The target is a ChrR-like cupin domain-containing protein from Pedobacter ginsenosidimutans.

Target sequence: MKYQHIKPEDFIWMESEIGIQTARFSDFGVIMSVVRGKKGTTSKSHSHSEGSYIFIVSGKVKIDEFILEPGTAGACRPGAGHYQQTFLEDSEYIVCRSAKDSITLEEV

Starting minibinder: SELKFFYQGDGPPPVSAEQLERLRQLGRAVLLERGQEELFRRFERFLDIILEEREEYEKRGEPIFQ

The two are predicted to dock like this:
């Protein structure tokens, strides 16, 4: 194995939005993140040019009409348009997406 | 709770073997190290699905999703 194990002390947390913190690892053309959101936080509406994989670690997150609980794994496709996420509980999830992904924020 | 997929149409691009190993390491740090062994096993099954998707793209000789 060429790389050292990732340990919690390796996380560098940044507040990406009020109530949302993200620890980001960019390796091999992929952006991997651990995301933490405070209960009641709704992220800005946005869309991705590329798809992503997501896995819920703890809490409860609503993405559009879907309610995601710990152990829920899924994928969000790039053609889904703008979508929004709301943290129904203090939550944590893993997300992986292409480094080519561009994010478009809703201007309104 | 159970494994769920909520995508429609084209899925996200497959990841490489190196990227899957990095994801496994991340899963260890946030799941296994916190005693969440069952969730980590579910995470590993998720990685197996991603790997299978990558192998299908490689077998067909088509580029990984752009």
């Amino acid at each position: 194995m060429k790389y050292q194990h990732i340990k919690p002390e390796d996380f560098i947390w940044m507040e990406s939005e009020i109530g949302i913190q993200t620890a980001r690892f960019s390796d091999f053309g992929v952006i991997m993140s651990v995301v933490r959101g405070k209960k009641g936080t709704t992220s800005k509406s946005h869309s991705h040019s590329e798809g992503s994989y997501i896995f819920i670690v703890s809490g409860k997150v609503k993405i559009d009409e879907f309610i995601l609980e710990p152990g829920t794994a899924g994928a969000c496709r790039p053609g889904a348009g703008h979508y929004q996420q709301t943290f129904l509980e203090d939550s944590e999830y893993i997300v992986c997406r292409s480094a080519k992904d561009s994010i478009t924020l809703e201007e309104v | 709770s159970e494994l769920k997929f909520f995508y429609q149409g084209d899925g996200p691009p497959p990841v490489s073997a190196e990227q899957l190993e990095r994801l496994r390491q991340l899963g260890r740090a946030v799941l296994l190290e916190r005693g969440q062994e069952e969730l980590f096993r579910r995470f590993e099954r998720f990685l197996d699905i991603i790997l299978e998707e990558r192998e299908e793209y490689e077998k067909r000789g088509e580029p990984i999703f752009q």

No experiment stands behind these structures or binding outcomes; all are computed predictions.

## Variant 1: L3S/D10L

Per the model, L3S/D10L probably left recognition of the target intact. Binder Leu3, in the N-terminal loop, had rested on target Ala73, whereas the smaller serine found no lasting partner. Neighbouring Lys4 also lost its contacts with target Thr72 and Ala73. Binder loop position 10 only grazed target Arg77 and Pro78 as either aspartate or leucine, so both mutated sites seemed peripheral. The starting design remained the template.

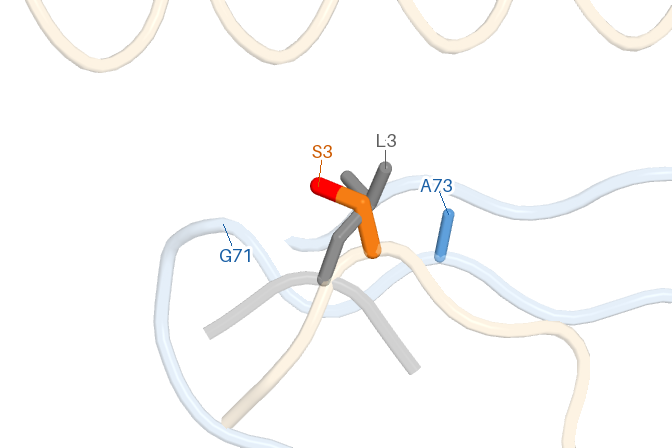
L3S near target Gly71 and Ala73, with the old side chain gray, the new one orange and target residues blue. Throughout, dashed lines are the polar contacts of just the one model drawn; the discussion ignores those that don't recur across predictions.

## Variant 2: L23F/F46M

Versus the template, L23F/F46M was predicted to bind better. On the binder's first helix, Leu23 had touched target Met32 and Cys96; phenylalanine kept both and reached Ile94 and Val95. On the second helix, Met46 held the old phenylalanine's contacts with target Phe55 and Ala73 but gave up Tyr53 and Ile54. Fuller coverage of the hydrophobic strands by Phe23 could explain the gain, though neither mutation was tested alone. Both entered the template.

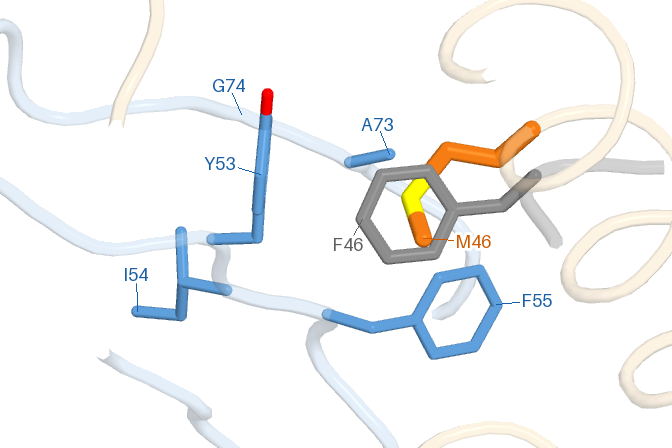
F46M beside target Tyr53, Ile54, Phe55, Ala73 and Gly74.

## Variant 3: F5D/V15F

The F5D/V15F variant brought no predicted gain or loss in binding. In the binder's loop, Phe15 kept valine's contacts with target Tyr53 and Arg97 and spread onto Val30, Gly51, Cys96 and Ser98. Position 5, on the binder's strand, was marginal as either phenylalanine or aspartate. Elsewhere, binder Met46 slipped off target Phe55. The contacts did not settle why the wider footprint bought nothing, and the template was retained.

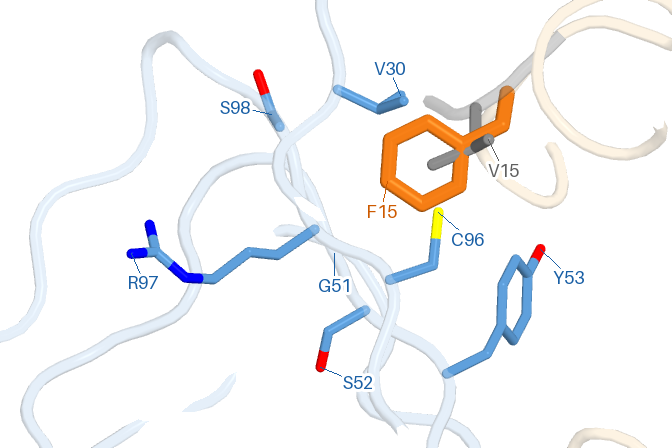
V15F among target Val30, Gly51, Tyr53, Cys96, Arg97 and Ser98.

## Variant 4: F5H/L39F

Set against the template, F5H/L39F was modelled as an equivalent binder. Binder Phe5 had only brushed target Ala75, while histidine lay against Ala75 and Arg77. On the second helix, Phe39 kept leucine's contact with target Pro70 and added Phe55 and Gly71. These additions may have been too near the rim to bury much surface. Neither mutation was carried forward.

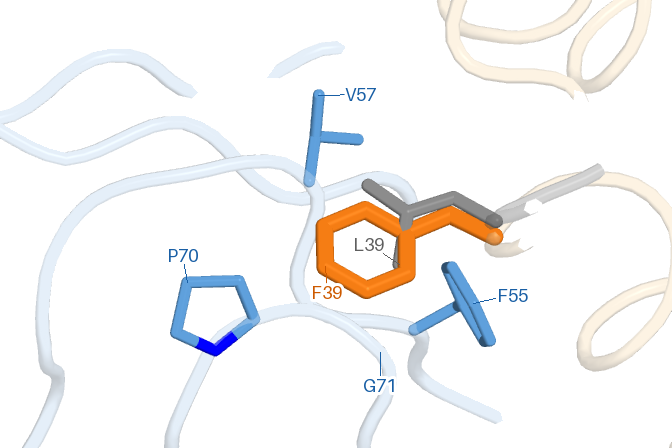
L39F beside target Phe55, Val57, Pro70 and Gly71.

## Variant 5: Q8S/P12L

With Q8S/P12L in the binder, predicted affinity held. Gln8, on the binder's strand, had been loosely near target Asp64, Arg77 and Ala80; Ser8 formed backbone hydrogen bonds with Ala75 and Arg77. Such strand pairing requires no particular side chain. Binder loop position 12 skimmed target Pro78 as proline and did little more as leucine. The template stayed unchanged.

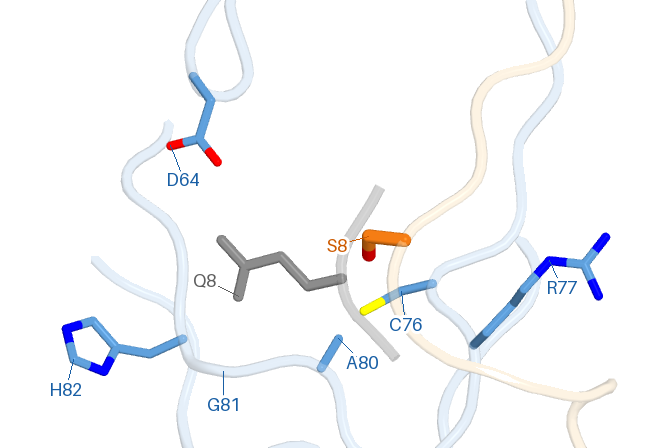
Q8S near target Asp64, Cys76, Arg77, Ala80 and His82.

## Variant 6: K4H/V30A

According to the model, K4H/V30A probably preserved recognition of the target. Binder His4 made the same backbone hydrogen bond to target Ala73 as lysine had. On the first helix, Val30 had packed against target Val34 and Ile94, and alanine scarcely reached that surface. New contacts from binder Ala29 to target Lys7 and Phe11, and from Glu33 to target Pro8, may have compensated. The template was kept.

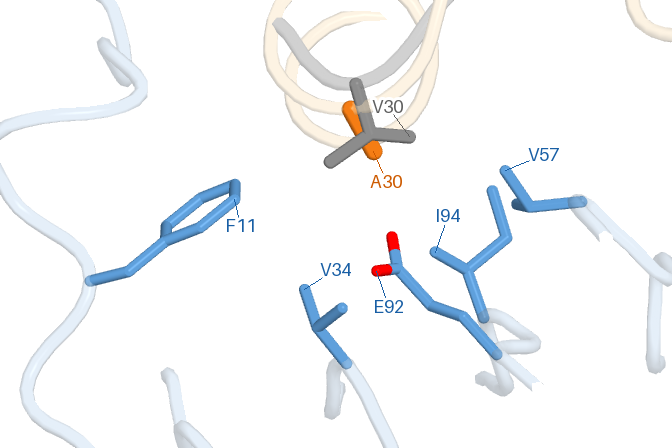
V30A facing target Phe11, Val34, Val57, Glu92 and Ile94.

## Variant 7: K4N/F23Y

K4N/F23Y was predicted to bind about as well as the template. Binder Tyr23 reproduced the phenylalanine's packing and added hydrogen bonds to the backbone of target Tyr53 and Ile94. Burying a hydroxyl costs it its bonds to water, so the exchange may have been even. Binder Asn4, meanwhile, lost lysine's backbone bond to target Ala73, which could have masked a benefit. Neither mutation was adopted.

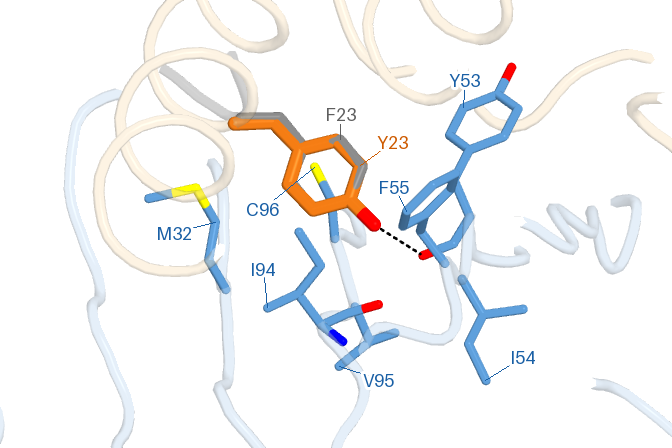
F23Y among target Met32, Tyr53, Ile94, Val95 and Cys96.

## Variant 8: E21D/R22Y

For E21D/R22Y, the prediction was no gain and no loss. On the binder's first helix, Arg22 had packed against target Tyr3, Ile6, Asp27, Phe28 and Met32, with a salt bridge to Asp27 and a hydrogen bond to the Gln4 backbone. Tyrosine gave up both polar interactions, kept the packing and added target Val30, apparently a fair trade. Binder position 21 hardly met target Tyr3 with either acid. The template did not change.

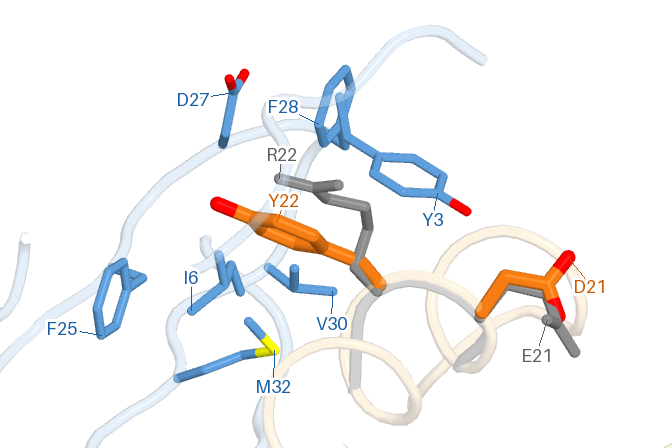
R22Y and E21D near target Tyr3, Ile6, Asp27, Phe28, Val30 and Met32.

## Variant 9: F6I/P13I

The F6I/P13I variant, set against the template, was a stronger binder in the model. On the binder's strand, Ile6 kept phenylalanine's contacts with target Phe66 and Leu68, exchanged Ile54 and Cys76 for Thr72, and added a backbone hydrogen bond to Ala73 alongside the one to Ala75. In the loop, Ile13 extended proline's contacts with target Gly51 and Tyr53 to Ser52 and Arg77. Beta-branched isoleucine favors extended backbones, so tighter strand pairing, broader loop packing or both may have helped. This variant became the template.

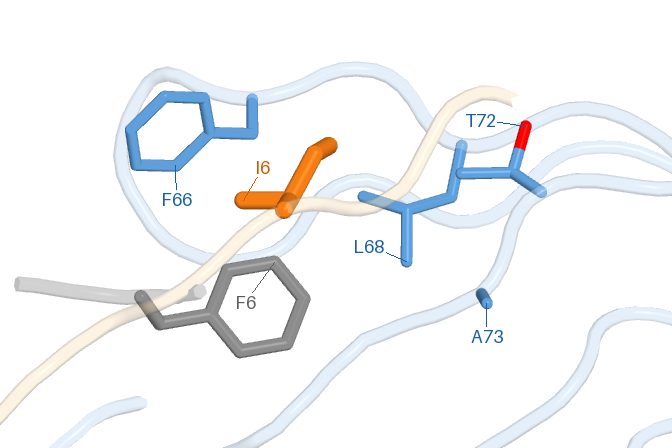
F6I beside target Phe66, Leu68, Thr72 and Ala73, with the old binder laid onto the new pose.

## Variant 10: Q8T/V30T

When Q8T/V30T went into the binder, computed affinity stayed about level. Thr8 lost glutamine's contact with target Phe66 but kept the backbone bonds to Ala75 and Arg77, again suggesting that the main chain mattered most here. Binder Thr30, shaped much like valine, still met target Phe11, Val34 and Ile94. Like the earlier alanine, it pointed to a forgiving position. The template was retained.

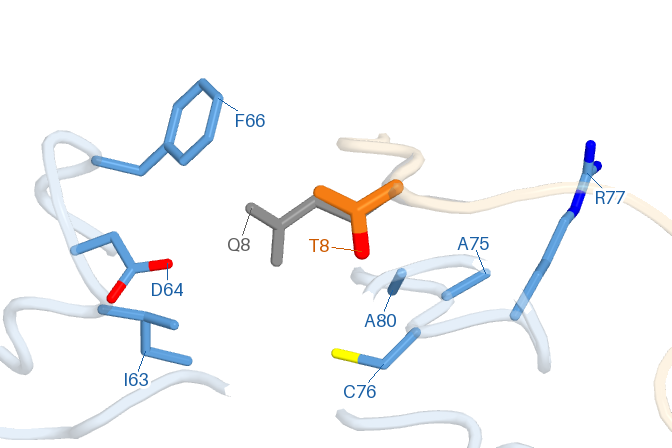
Q8T near target Asp64, Phe66, Ala75, Cys76 and Arg77.

## Variant 11: Y7H/R22Y

Per the model, Y7H/R22Y probably enhanced recognition of the target. On the binder's strand, Tyr7 had lain against target Ala75 and Arg77, whereas histidine hydrogen-bonded to Arg77. Nearby, binder Phe5 gained contact with target Tyr53, and Gln8 a hydrogen bond to Asp64. Binder Tyr22 again traded the Asp27 salt bridge for wider packing. Its earlier neutral showing hinted that His7 contributed, but the partner mutation and template had differed then, so credit remained uncertain. Both mutations joined the template.

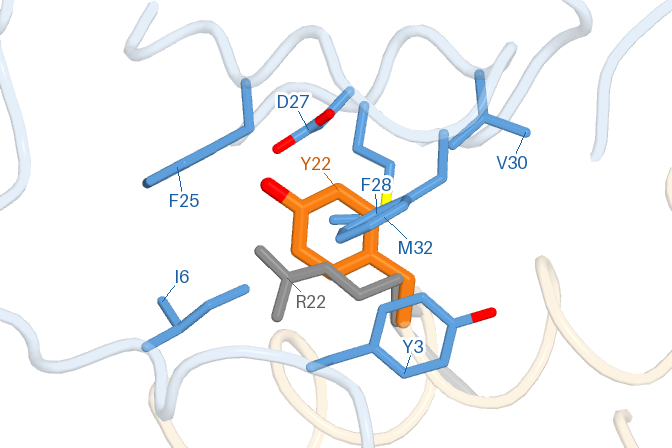
R22Y among target Tyr3, Ile6, Asp27, Phe28, Val30 and Met32.

## Variant 12: L31Q/R34Q

Versus the template, L31Q/R34Q was predicted to bind far worse. Leu31, on the binder's first helix, had covered target Phe55 and Val57; glutamine made no stable contact. Binder Gln34 escaped arginine's closeness to the like-charged target Arg36 and touched Val57, but the salt bridge to Glu92 became a neutral hydrogen bond. Lost hydrophobic cover, lost charge pairing or both probably outweighed any relief of repulsion. The variant was dropped.

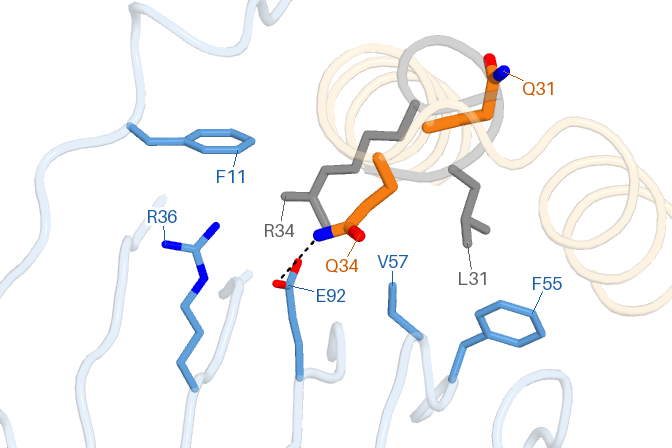
R34Q and L31Q near target Arg36, Phe55, Val57 and Glu92.

## Variant 13: G11Q/Y22A

The G11Q/Y22A variant was modelled as binding much more weakly. Binder Ala22 still touched target Tyr3 and Met32 but could not reach Ile6, Asp27, Phe28 or Val30. Since arginine and tyrosine had both served, this site plausibly needed bulk. In the binder's loop, replacing Gly11 removed a backbone hydrogen bond to target Arg77, perhaps because glutamine could not adopt glycine's conformation. Binder Phe5 also left target Tyr53, Ala73 and Gly74. Either mutation could have been responsible, and neither was kept.

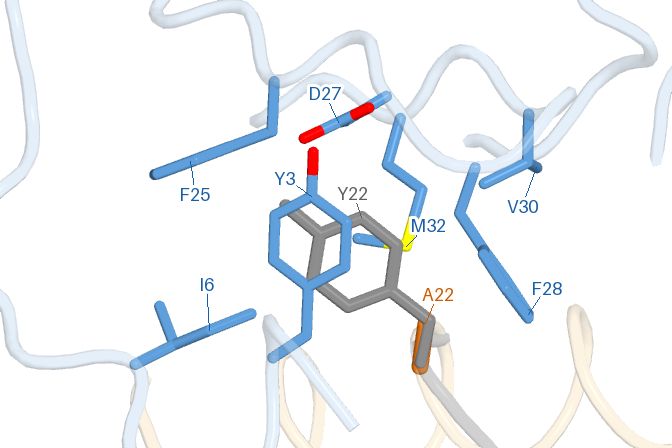
Y22A facing target Tyr3, Ile6, Asp27, Phe28, Val30 and Met32.

## Variant 14: F23R/F43I

Set against the template, F23R/F43I was a far weaker predicted binder. Binder Phe23 had sat on target Met32, Ile94, Val95 and Cys96, and Phe43, on the second helix, on Phe55 and Ile94. The variant could not be placed on the target reliably, so no new contacts could be read. Introducing a charge and removing a ring at the same hydrophobic surface was a plausible cause. The template stood.

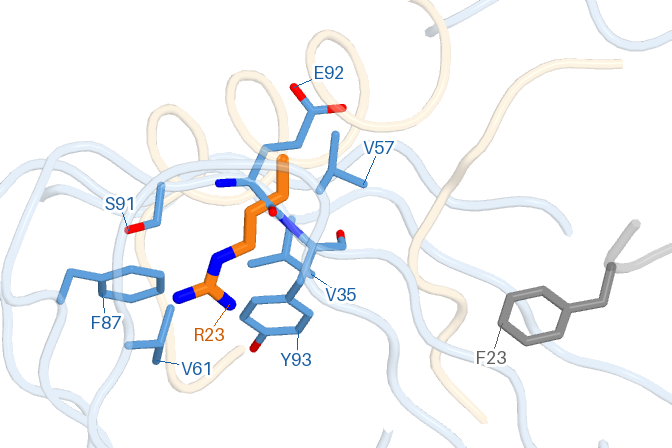
F23R with the variant laid onto the earlier design's pose, shown with target Val35, Val57, Val61, Phe87, Glu92 and Tyr93.

## Variant 15: F23I/E33V

With F23I/E33V in the binder, predicted affinity fell sharply. Ile23 touched target Val30, Met32 and Cys96 but no longer reached Ile94 or Val95, and binder Leu26 also lost Ile94. On the same helix, Val33 met target Pro8, where glutamate had made no lasting contact. Shallower packing at position 23 was a likely cost, although two beta-branched residues might also have strained the helix. Both mutations were discarded.

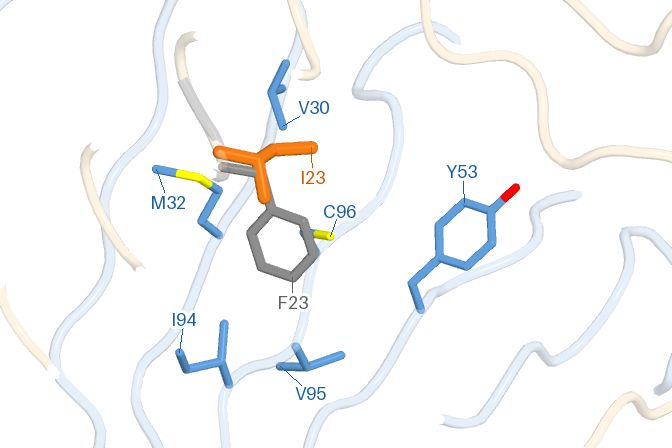
F23I near target Val30, Met32, Ile94, Val95 and Cys96.

## Variant 16: D10I/L26N

In the model, D10I/L26N probably impaired recognition of the target severely. Leu26, on the binder's first helix, had nestled among target Ile6, Phe11, Phe25, Met32, Val34 and Ile94. Asparagine retained only Ile6 and Met32, with a hydrogen bond to the Ile6 backbone, and binder Tyr22 and Phe23 shed contacts too. Binder Ile10, in place of the marginal aspartate, gained a backbone bond to target Gly79. As leucine had been tolerated at position 10, the polar residue in the hydrophobic pocket was the likelier cause. The template was kept.

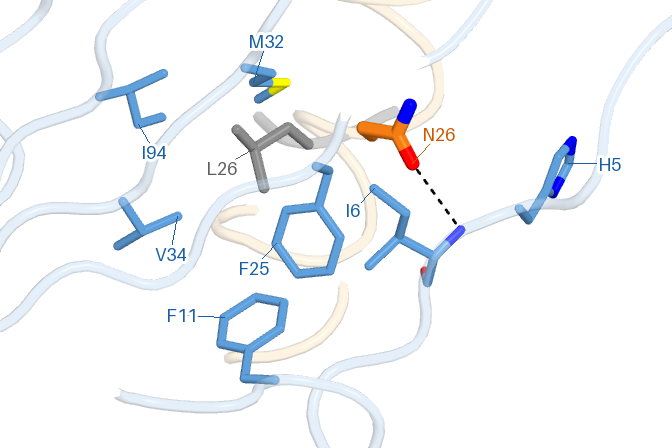
L26N among target Ile6, Phe11, Phe25, Met32, Val34 and Ile94.

## The final design

The best design was variant 11, which carried F6I/Y7H/P13I/R22Y/L23F/F46M. It was predicted to bind far better than the start, with a confidently modelled interface.

Final sequence: SELKFIHQGDGPIPVSAEQLEYFRQLGRAVLLERGQEELFRRFERMLDIILEEREEYEKRGEPIFQ

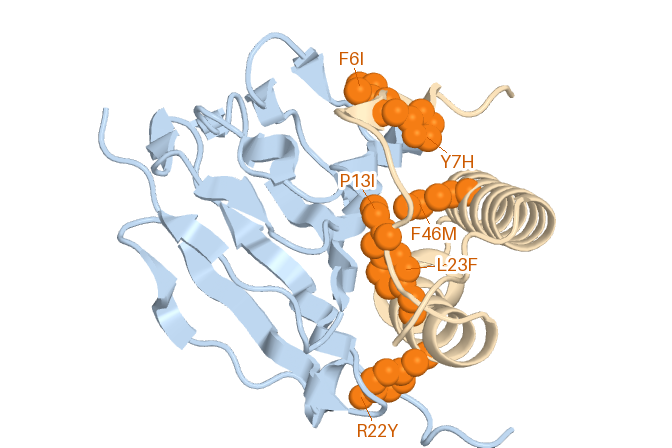
The final complex, with the target pale blue, the binder pale orange and side chains that differ from the start as orange spheres.

## What the target wants

The predictions favored hydrophobic cover of the target's strands by the binder's helices. That meant an aromatic ring at binder position 23 over target Met32 and Ile94 to Cys96, leucine at 26 in the pocket by target Phe11, Phe25 and Val34, and a large side chain at 22 beside target Tyr3 and Phe28. Binder Leu31, Phe43 and Met46 covered target Phe55, while Arg34 paired with target Glu92.

They also favored backbone pairing of binder residues 4 to 8 with target Ala73 to Arg77. In the best design, binder Ile6 lay on target Phe66 and Leu68, Ile13 on Tyr53, and His7 and Gly11 hydrogen-bonded to Arg77. Binder positions 3, 4, 5, 8, 12, 21 and 30 looked permissive, and added bulk at 15 or 39 brought no evident benefit.

The changes to avoid were charged or small polar residues at binder positions 23 and 26, polar replacement of Leu31 and neutralization of Arg34, smaller side chains at 22, 23 or 43, and loss of Gly11. Each was tested alongside another mutation, so its individual cost remained an inference.